Interviewer: The target is a shikimate kinase from Cytophagales: MEFSRLIYLIGLPGSGKSSVGKVLSSKLDCDFIDLDEWIEKNEKTSIKEIFAVKGENYFRDLETHALEILSDKFVTGTVISTGGGTPCYNDNIRLLKSTGLLVYLKTDIDVLVKRIESNLTEKDNRPLFNAVDIESKYKALLRDRSSYYENAHLIVDTGRLTEIEIADLILSEIRQ

The starting nanobody, numbered sequentially along its chain, is: EVQLVESGGGLVQAGGSLRLSCVASGITSNFDGAAWYRQPPGNERDWVATILKESLFYADSVKGRFTVSRDNAKNTLYLQMNSLEPEDTATYYCWDRRRRIWGQGTLVTVSS

Predicted starting complex, target first:
């Protein structure tokens, strides 16, 4: 039986939405779409450039419209990884919840900070940012966004789990 | 209240062209976001094209052949369809994103 439902992954930047999404779609034998990449392909430019040239409100309208296209019954059996802000604008949370299974990949801020610190230390012997600056940015993001993320149908504490283990947890919830 | 009325459908030979129109009556609003959908006989409705502000979106099956545009002075959305193929046969509907309303549709038949 072909999987015929939409699954949306939401969460803070760096929480593994695309990597988990790719594993999950492979296990479901369905399509995978990275929403930001889909928008960039259509606009033939980066999201950073869209913000700089046309502004955030313009990007948020594109984001909502992309969800409208992708959530139409013309797209079946797809895992969609979203941007970190996707559920937080234009009442997108309602669209996401009404058209598919909304899954929040909840990763502790200290884990996200350590991921960024490791990359900065490897690239630069004198990192540009310290852990406190990065932590403060993540805390502000979570404070502004947590009420949207916590509205998900399924909340997965990623902890120390691998992408495969996270995908298996999501699969076990779908099949119940 | 607000109604969308499509026109311009009809019978056309493969390789031909048609221009569809969708007029919004009973309002003076701009088409900030509007789309064309189509429903082939016996099939589900498919998304065709969207105009959202200055951004244009096209389904892969129509890229390069169809063009969506608007004339806000006439409250009209257009779909220019070129190089038509029998697979383009469908009832075409316009959709107003802001109001979430559909037109009644216009039938396009492409004969081989």
């Amino acid at each position: 039986m072909e999987f015929s439902r939409l699954i949306y992954l939401i969460g803070l930047p760096g929480s593994g939405k695309s990597s988990v999404g790719k594993v999950l779609s492979s296990k479901l034998d369905c399509d995978f779409i990275d929403l930001d990449e889909w928008i960039e392909k259509n606009e033939k430019t980066s999201i950073k450039e869209i913000f700089a040239v046309k502004g955030e409100n313009y990007f948020r309208d594109l984001e909502t419209h992309a969800l409208e296209i992708l959530s139409d019954k013309f797209v079946t059996g797809t895992v969609i990884s979203t941007g970190g802000g996707t559920p937080c604008y234009n009442d997108n949370i309602r669209l996401l919840k009404s058209t598919g299974l909304l899954v929040y990949l909840k990763t502790d801020i200290d884990v996200l900070v350590k991921r960024i610190e490791s990359n900065l230390t490897e690239k630069d012997n004198r990192p540009l940012f310290n852990a406190v600056d990065i932590e403060s940015k993540y805390k502000a993001l979570l404070r502004d966004r947590s009420s949207y993320y916590e509205n998900a149908h399924l909340i997965v504490d990623t902890g120390r789990l691998t992408e495969i283990e996270i995908a298996d947890l999501i699969l076990s919830e779908i099949r119940q | 209240e607000v109604q969308l009325v499509e026109s311009g459908g009809g019978l056309v030979q493969a390789g031909g062209s048609l221009r569809l129109s969708c007029v919004a009556s009973g309002i003076t609003s701009n088409f900030d976001g509007a789309a064309w959908y189509r429903q082939p006989p016996g099939n589900e409705r498919d998304w065709v094209a969207t105009i959202l502000k200055e951004s244009l979106f096209y389904a892969d099956s129509v890229k390069g052949r169809f063009t969506v545009s608007r004339d806000n002075a006439k409250n009209t959305l257009y779909l220019q369809m070129n190089s038509l193929e029998p697979e383009d046969t469908a009832t075409y509907y316009c959709w107003d994103r802001r109001r979430r309303i559909w037109g009644q549709g216009t039938l396009v038949t492409v004969s081989s």

Designer: All structures here are computer models, and the binding effects are predicted from them rather than measured.

Interviewer: What does F57L/R100N do to the starting template?

Designer: Binder F57, in CDR2, lies against target W38, N42, L62, H65 and I69, while R100 in CDR3 has no stable partner. The predicted effect is strongly negative, with no reliable pose. Leucine may cover that largely hydrophobic patch less well than a ring, though R100N could also contribute.

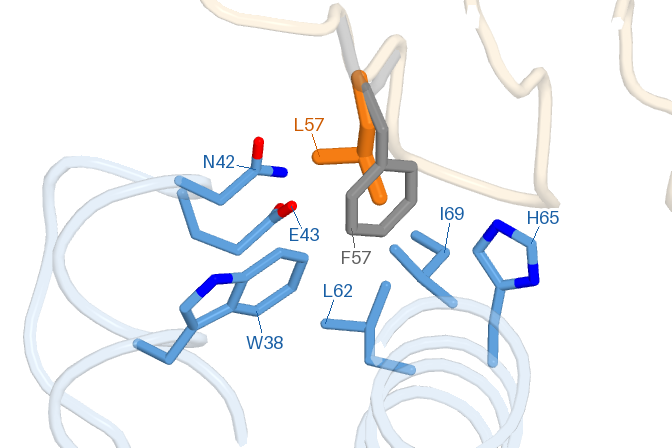
Overlay of F57L near target W38, L62 and H65, with the old side chain gray, the new one orange and target residues blue. These views use one predicted model apiece and draw its polar contacts as dashes; the description keeps to bonds found in a majority of the models.

Interviewer: And G33L/L52I?

Designer: G33 in CDR1 makes no lasting contact, and L52 in CDR2 rests on target D61, L62 and H65. Predicted binding is much weaker, and the complex is uncertain. A side chain in place of glycine could crowd the loops, or isoleucine's branching near the backbone could fit poorly.

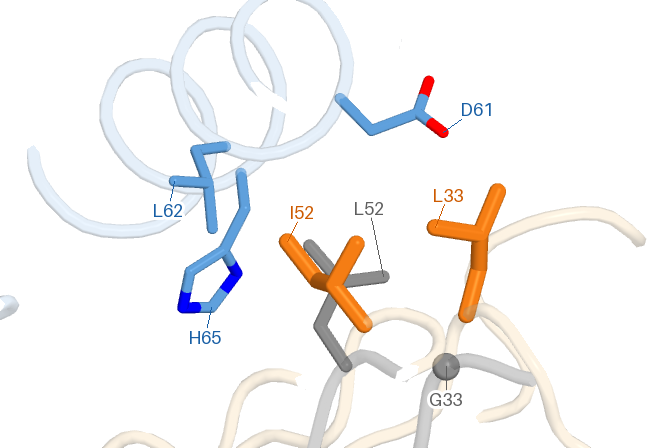
G33L/L52I with target D61, L62 and H65.

Interviewer: What about F57Y/R97Q?

Designer: F57 covers the patch around target L62 and H65, and R97 in CDR3 forms a salt bridge with target E68. This mutant is far less likely to bind, by the model, and has no dependable pose. Tyrosine keeps the ring but adds a hydroxyl that may be hard to bury, while glutamine gives up the charge. Their effects can't be separated.

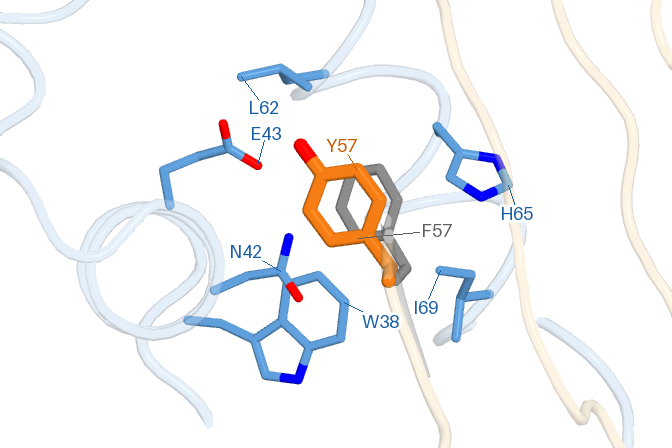
Overlay of F57Y near target W38, N42, L62 and H65.

Interviewer: How does L56I/R97T fare?

Designer: L56 in CDR2 has a backbone hydrogen bond with target N42, and R97 pairs with target E68. The combination is predicted to be highly deleterious, leaving the binder's placement unclear. Isoleucine retains the backbone groups but might distort the loop, and threonine may be too short to reach E68.

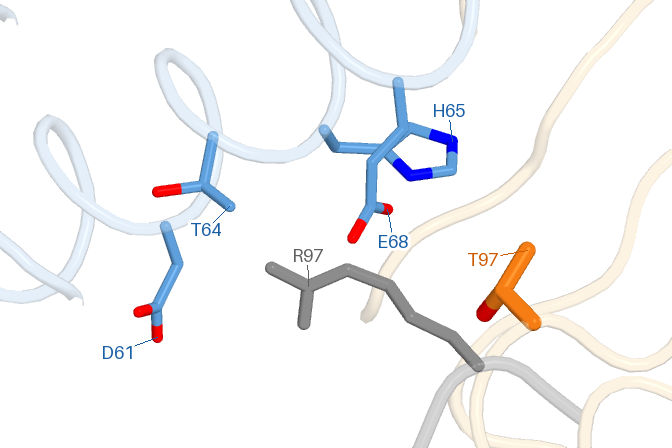
R97T with target D61, T64, H65 and E68.

Interviewer: What happens with K53R/R97N?

Designer: K53 in CDR2 leans on target Y58 and forms a salt bridge with target D61; R97 has its bridge to E68. Predicted binding is stronger, and this becomes the template.

R53 keeps the D61 bridge and also touches and hydrogen-bonds to target N90, while N97 rests against E68. The pose shifts. Binder W47 gains target H65, L52 trades target L62 for T64, and S55 gives up hydrogen bonds with target E43 and Y58, now lying against Y58 and bonding to D61. Arginine's broad, charged tip may help by engaging D61 and N90 together, but neither mutation is tested alone. The salt bridge from position 97 appears dispensable here.

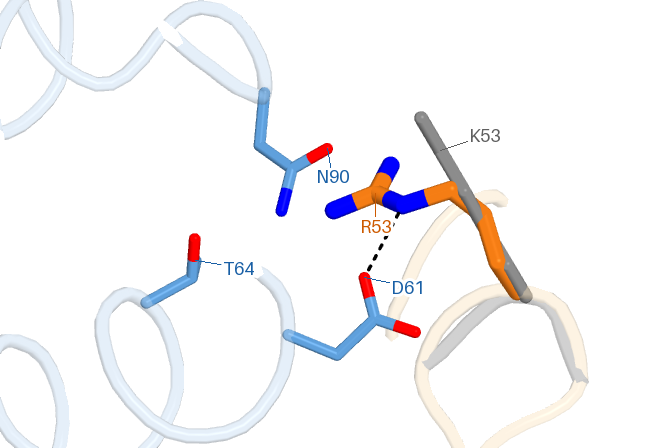
Overlay of K53R with target D61, T64 and N90.

Interviewer: From that template, what does L52F/R53K do?

Designer: L52 sits against target D61, T64 and H65, and R53 links target D61 and N90. The predicted effect is strongly negative, without a trustworthy pose. Phenylalanine may be too bulky, and restoring lysine keeps the charge but offers fewer hydrogen-bonding options.

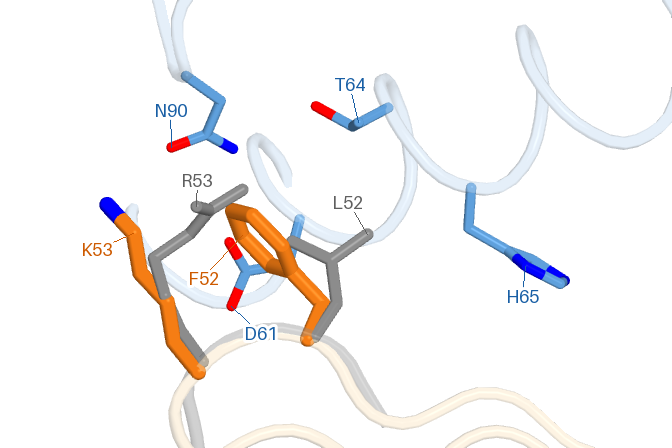
Overlay of L52F/R53K with target D61, T64, H65 and N90.

Interviewer: And S55T/N97E?

Designer: S55 in CDR2 touches target Y58 and D61, hydrogen-bonding to the latter, and N97 lies against target E68. By the model, binding becomes far less likely, and no clear pose emerges. Threonine preserves the hydroxyl, whereas glutamate would put a negative charge beside E68. That makes N97E the likelier cause, though it isn't isolated.

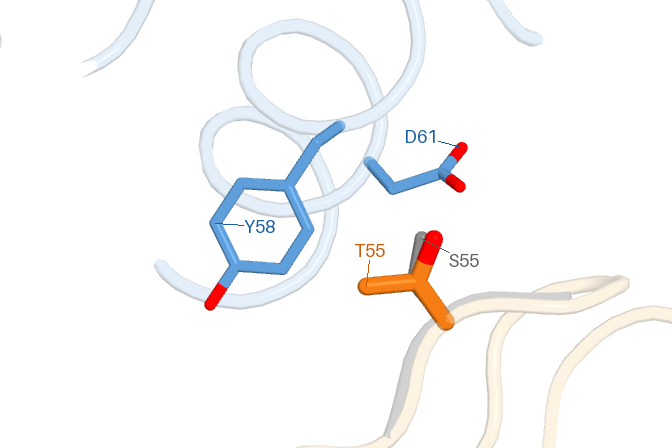
Overlay of S55T with target Y58 and D61.

Interviewer: What about L52V/R53L?

Designer: L52 contacts target D61, T64 and H65, while R53 bonds to target D61 and N90. Predicted binding is much weaker, with the geometry unresolved. Valine is only a little smaller than leucine, but leucine at 53 can supply neither a salt bridge nor a side-chain hydrogen bond, which plausibly matters more.

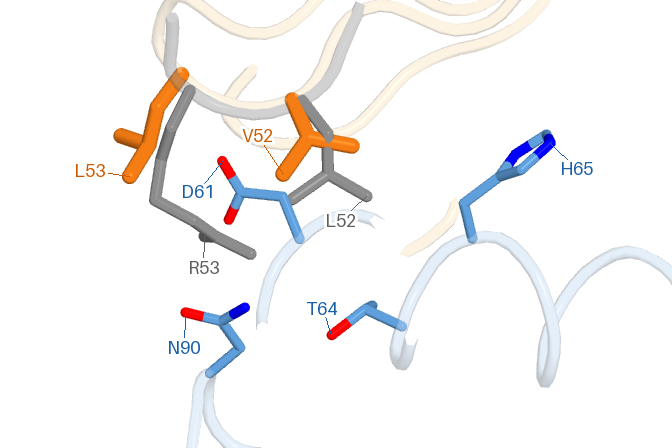
Overlay of L52V/R53L with target D61, T64, H65 and N90.

Interviewer: How does L52F/S55N come out?

Designer: Both positions meet target D61, L52 by packing and S55 also through a hydrogen bond. The pair is predicted to be very deleterious, and the model settles on no convincing complex. Both mutants with F52 fare badly, consistent with limited room there, although asparagine could also misplace the bond from 55.

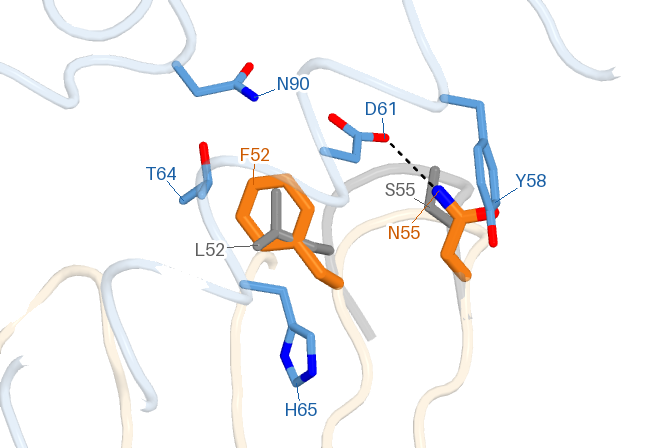
L52F/S55N with target Y58, D61, T64, H65 and N90.

Interviewer: What does T50V/R98E do?

Designer: T50 in CDR2 hydrogen-bonds to target H65, and R98 in CDR3 sits close to the similarly charged target R94. The predicted effect is sharply negative, and the pose is unreliable. Valine has threonine's shape without its hydroxyl, so losing the H65 bond may outweigh any relief from reversing the charge at 98. The new glutamate could itself be harmful, too.

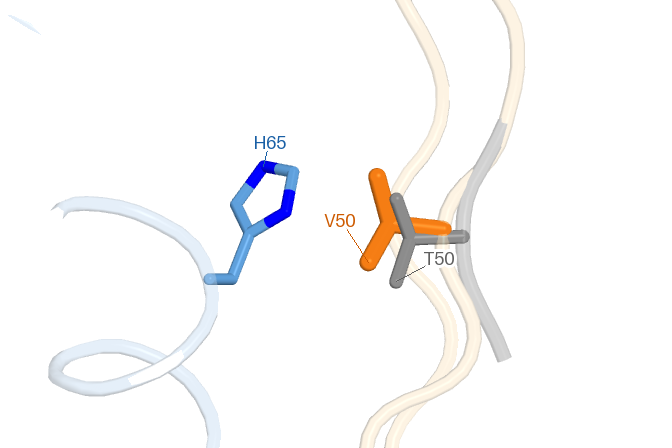
Overlay of T50V with target H65.

Interviewer: And R53N/F57W?

Designer: R53 spans target D61 and N90, and in this pose F57 lies on target Y58, D61, L62 and H65. The mutant is much less likely to bind, by the model, which cannot place it with confidence. Asparagine is short and uncharged, and tryptophan may overfill the space that phenylalanine occupies.

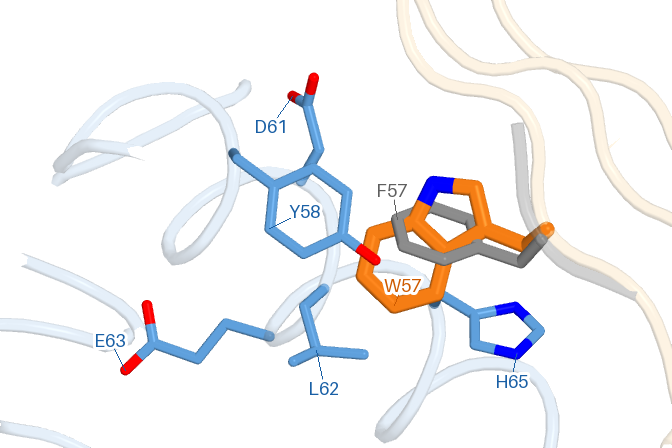
Overlay of F57W near target Y58, D61, L62 and H65.

Interviewer: What happens with S55K/R98Y?

Designer: S55 is tucked against target Y58 and D61, and R98 is near target R94. Predicted binding is far weaker, with no credible pose. Lysine might seem a good partner for D61, but it is probably too long for a spot where serine already reaches. The tyrosine's part is unknown.

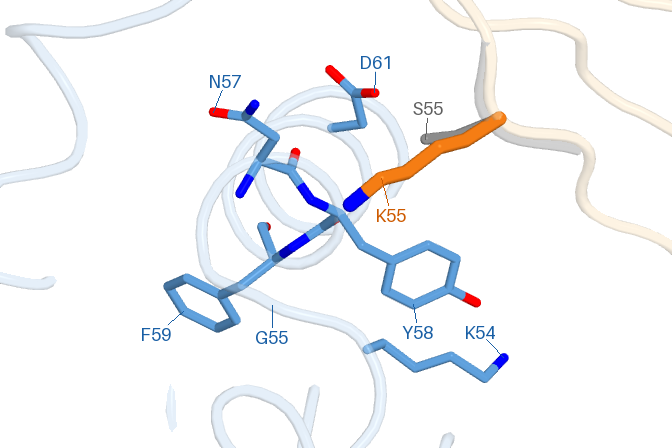
Overlay of S55K near target N57, Y58 and D61.

Interviewer: What about F57G/R98S?

Designer: F57 covers target Y58, D61, L62 and H65, while R98 faces the positive charge of target R94. These mutations are predicted to be strongly deleterious, and the arrangement is uncertain. Glycine removes the whole ring and loosens the backbone, probably costing more than any easing of repulsion could return.

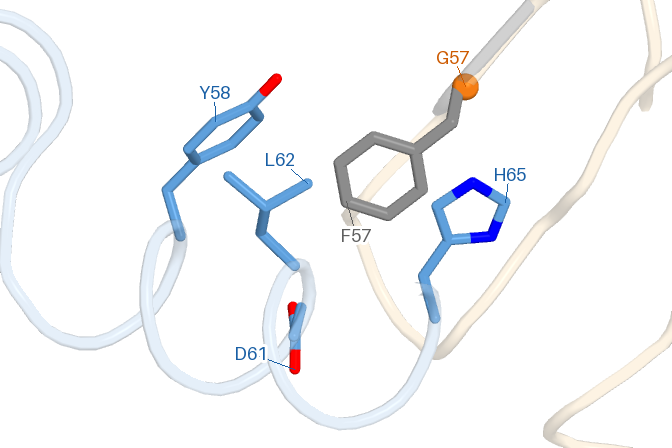
Overlay of F57G with target Y58, D61, L62 and H65.

Interviewer: How does R53K/F57L fare?

Designer: R53 holds target D61 and N90, and F57 packs around target L62 and H65. The predicted effect is heavily negative, with no well-defined complex. Each mutation has appeared in another poor mutant, which suggests that keeping just the charge at 53 or just the hydrophobicity at 57 is insufficient, without showing which matters more.

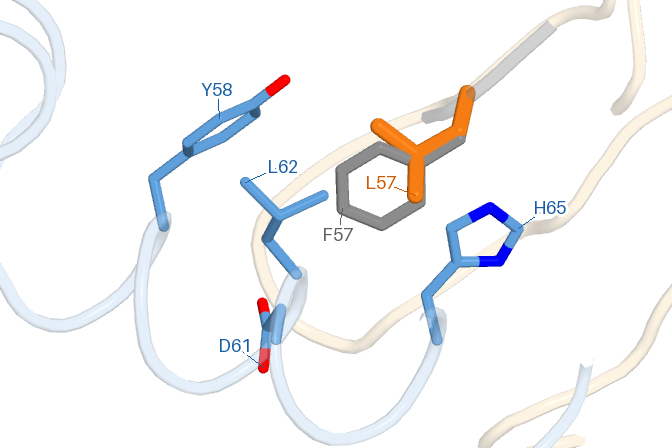
Overlay of F57L with target Y58, D61, L62 and H65.

Interviewer: And D32Y/S55T?

Designer: D32 in CDR1 has no consistent target contact; S55 touches target Y58 and hydrogen-bonds to target D61. The pair is predicted to be beneficial and is carried forward as the template.

T55 keeps serine's contacts, and Y32 only grazes target N90. R53 stops packing against N90 but retains its hydrogen bond. These contacts don't explain the gain well. Removing an aspartate near an acidic surface might help, as might threonine's extra methyl group. Since T55 is tolerated here, N97E looks more responsible for the S55T/N97E result.

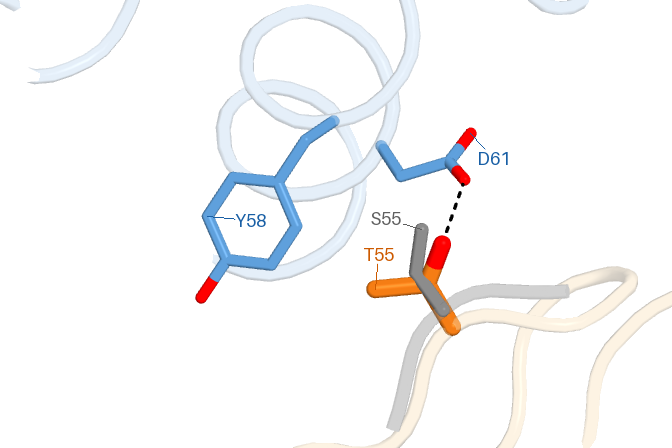
S55T with target Y58 and D61.

Interviewer: What does L52V/N97R do?

Designer: In this template L52 rests on target D61 and T64, and N97 on target E68. The predicted effect is about neutral, so the template stays.

V52 keeps both partners. R97 lies along target T64, E68 and L95 without recovering its original salt bridge, and binder Y32 now packs against target N90 and hydrogen-bonds to its backbone. The extra contacts bring no net predicted gain, though the mutations could offset each other. Valine's fit here points toward R53L as the trouble in L52V/R53L.

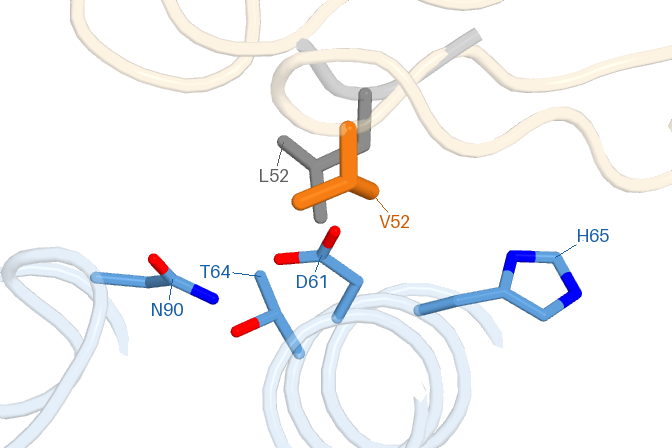
L52V with target D61, T64, H65 and N90.

Interviewer: Which design comes out best overall?

Designer: The one carrying D32Y/K53R/S55T/R97N. Its predicted binding is much stronger than the starting nanobody's, although the modelled interface is only moderately confident.

Its sequence is: EVQLVESGGGLVQAGGSLRLSCVASGITSNFYGAAWYRQPPGNERDWVATILRETLFYADSVKGRFTVSRDNAKNTLYLQMNSLEPEDTATYYCWDNRRRIWGQGTLVTVSS

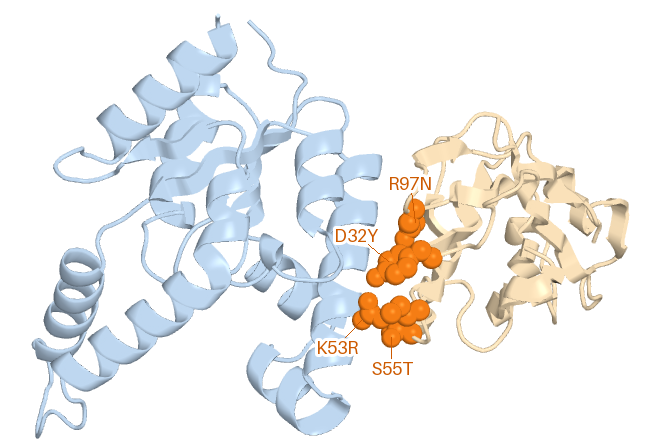
The final complex, with the target pale blue, the binder pale orange and side chains that differ from the start as orange spheres.

Interviewer: So what does this target want from a binder?

Designer: The predictions favor a close CDR2 fit along the target's acidic helical face, from Y58 to D72. That means arginine at binder position 53 for target D61 and N90, a small hydroxyl side chain at 55 for D61, and threonine at 50 for H65. Phenylalanine at 57 covers target Y58, L62 and H65, while leucine or valine suits 52, against D61 and T64.

Around that core, binder W95 and R100 bond to target E68, and asparagine or arginine at 97 can lie beside it. In the framework, W47 packs on target H65 and I69, Y37 meets D72, and R45 forms a salt bridge with D72. Those framework residues and W95 are never varied, so their importance is inferred from contacts alone.

The predictions argue against bulk at 52 or 55, losing the hydroxyl at 50, replacing R53 or F57, and putting a negative charge beside target E68. No mutant that removes binder R98 from beside target R94 is an improvement, despite the like charges. Because every mutation comes paired with another, these preferences for individual positions remain inferences.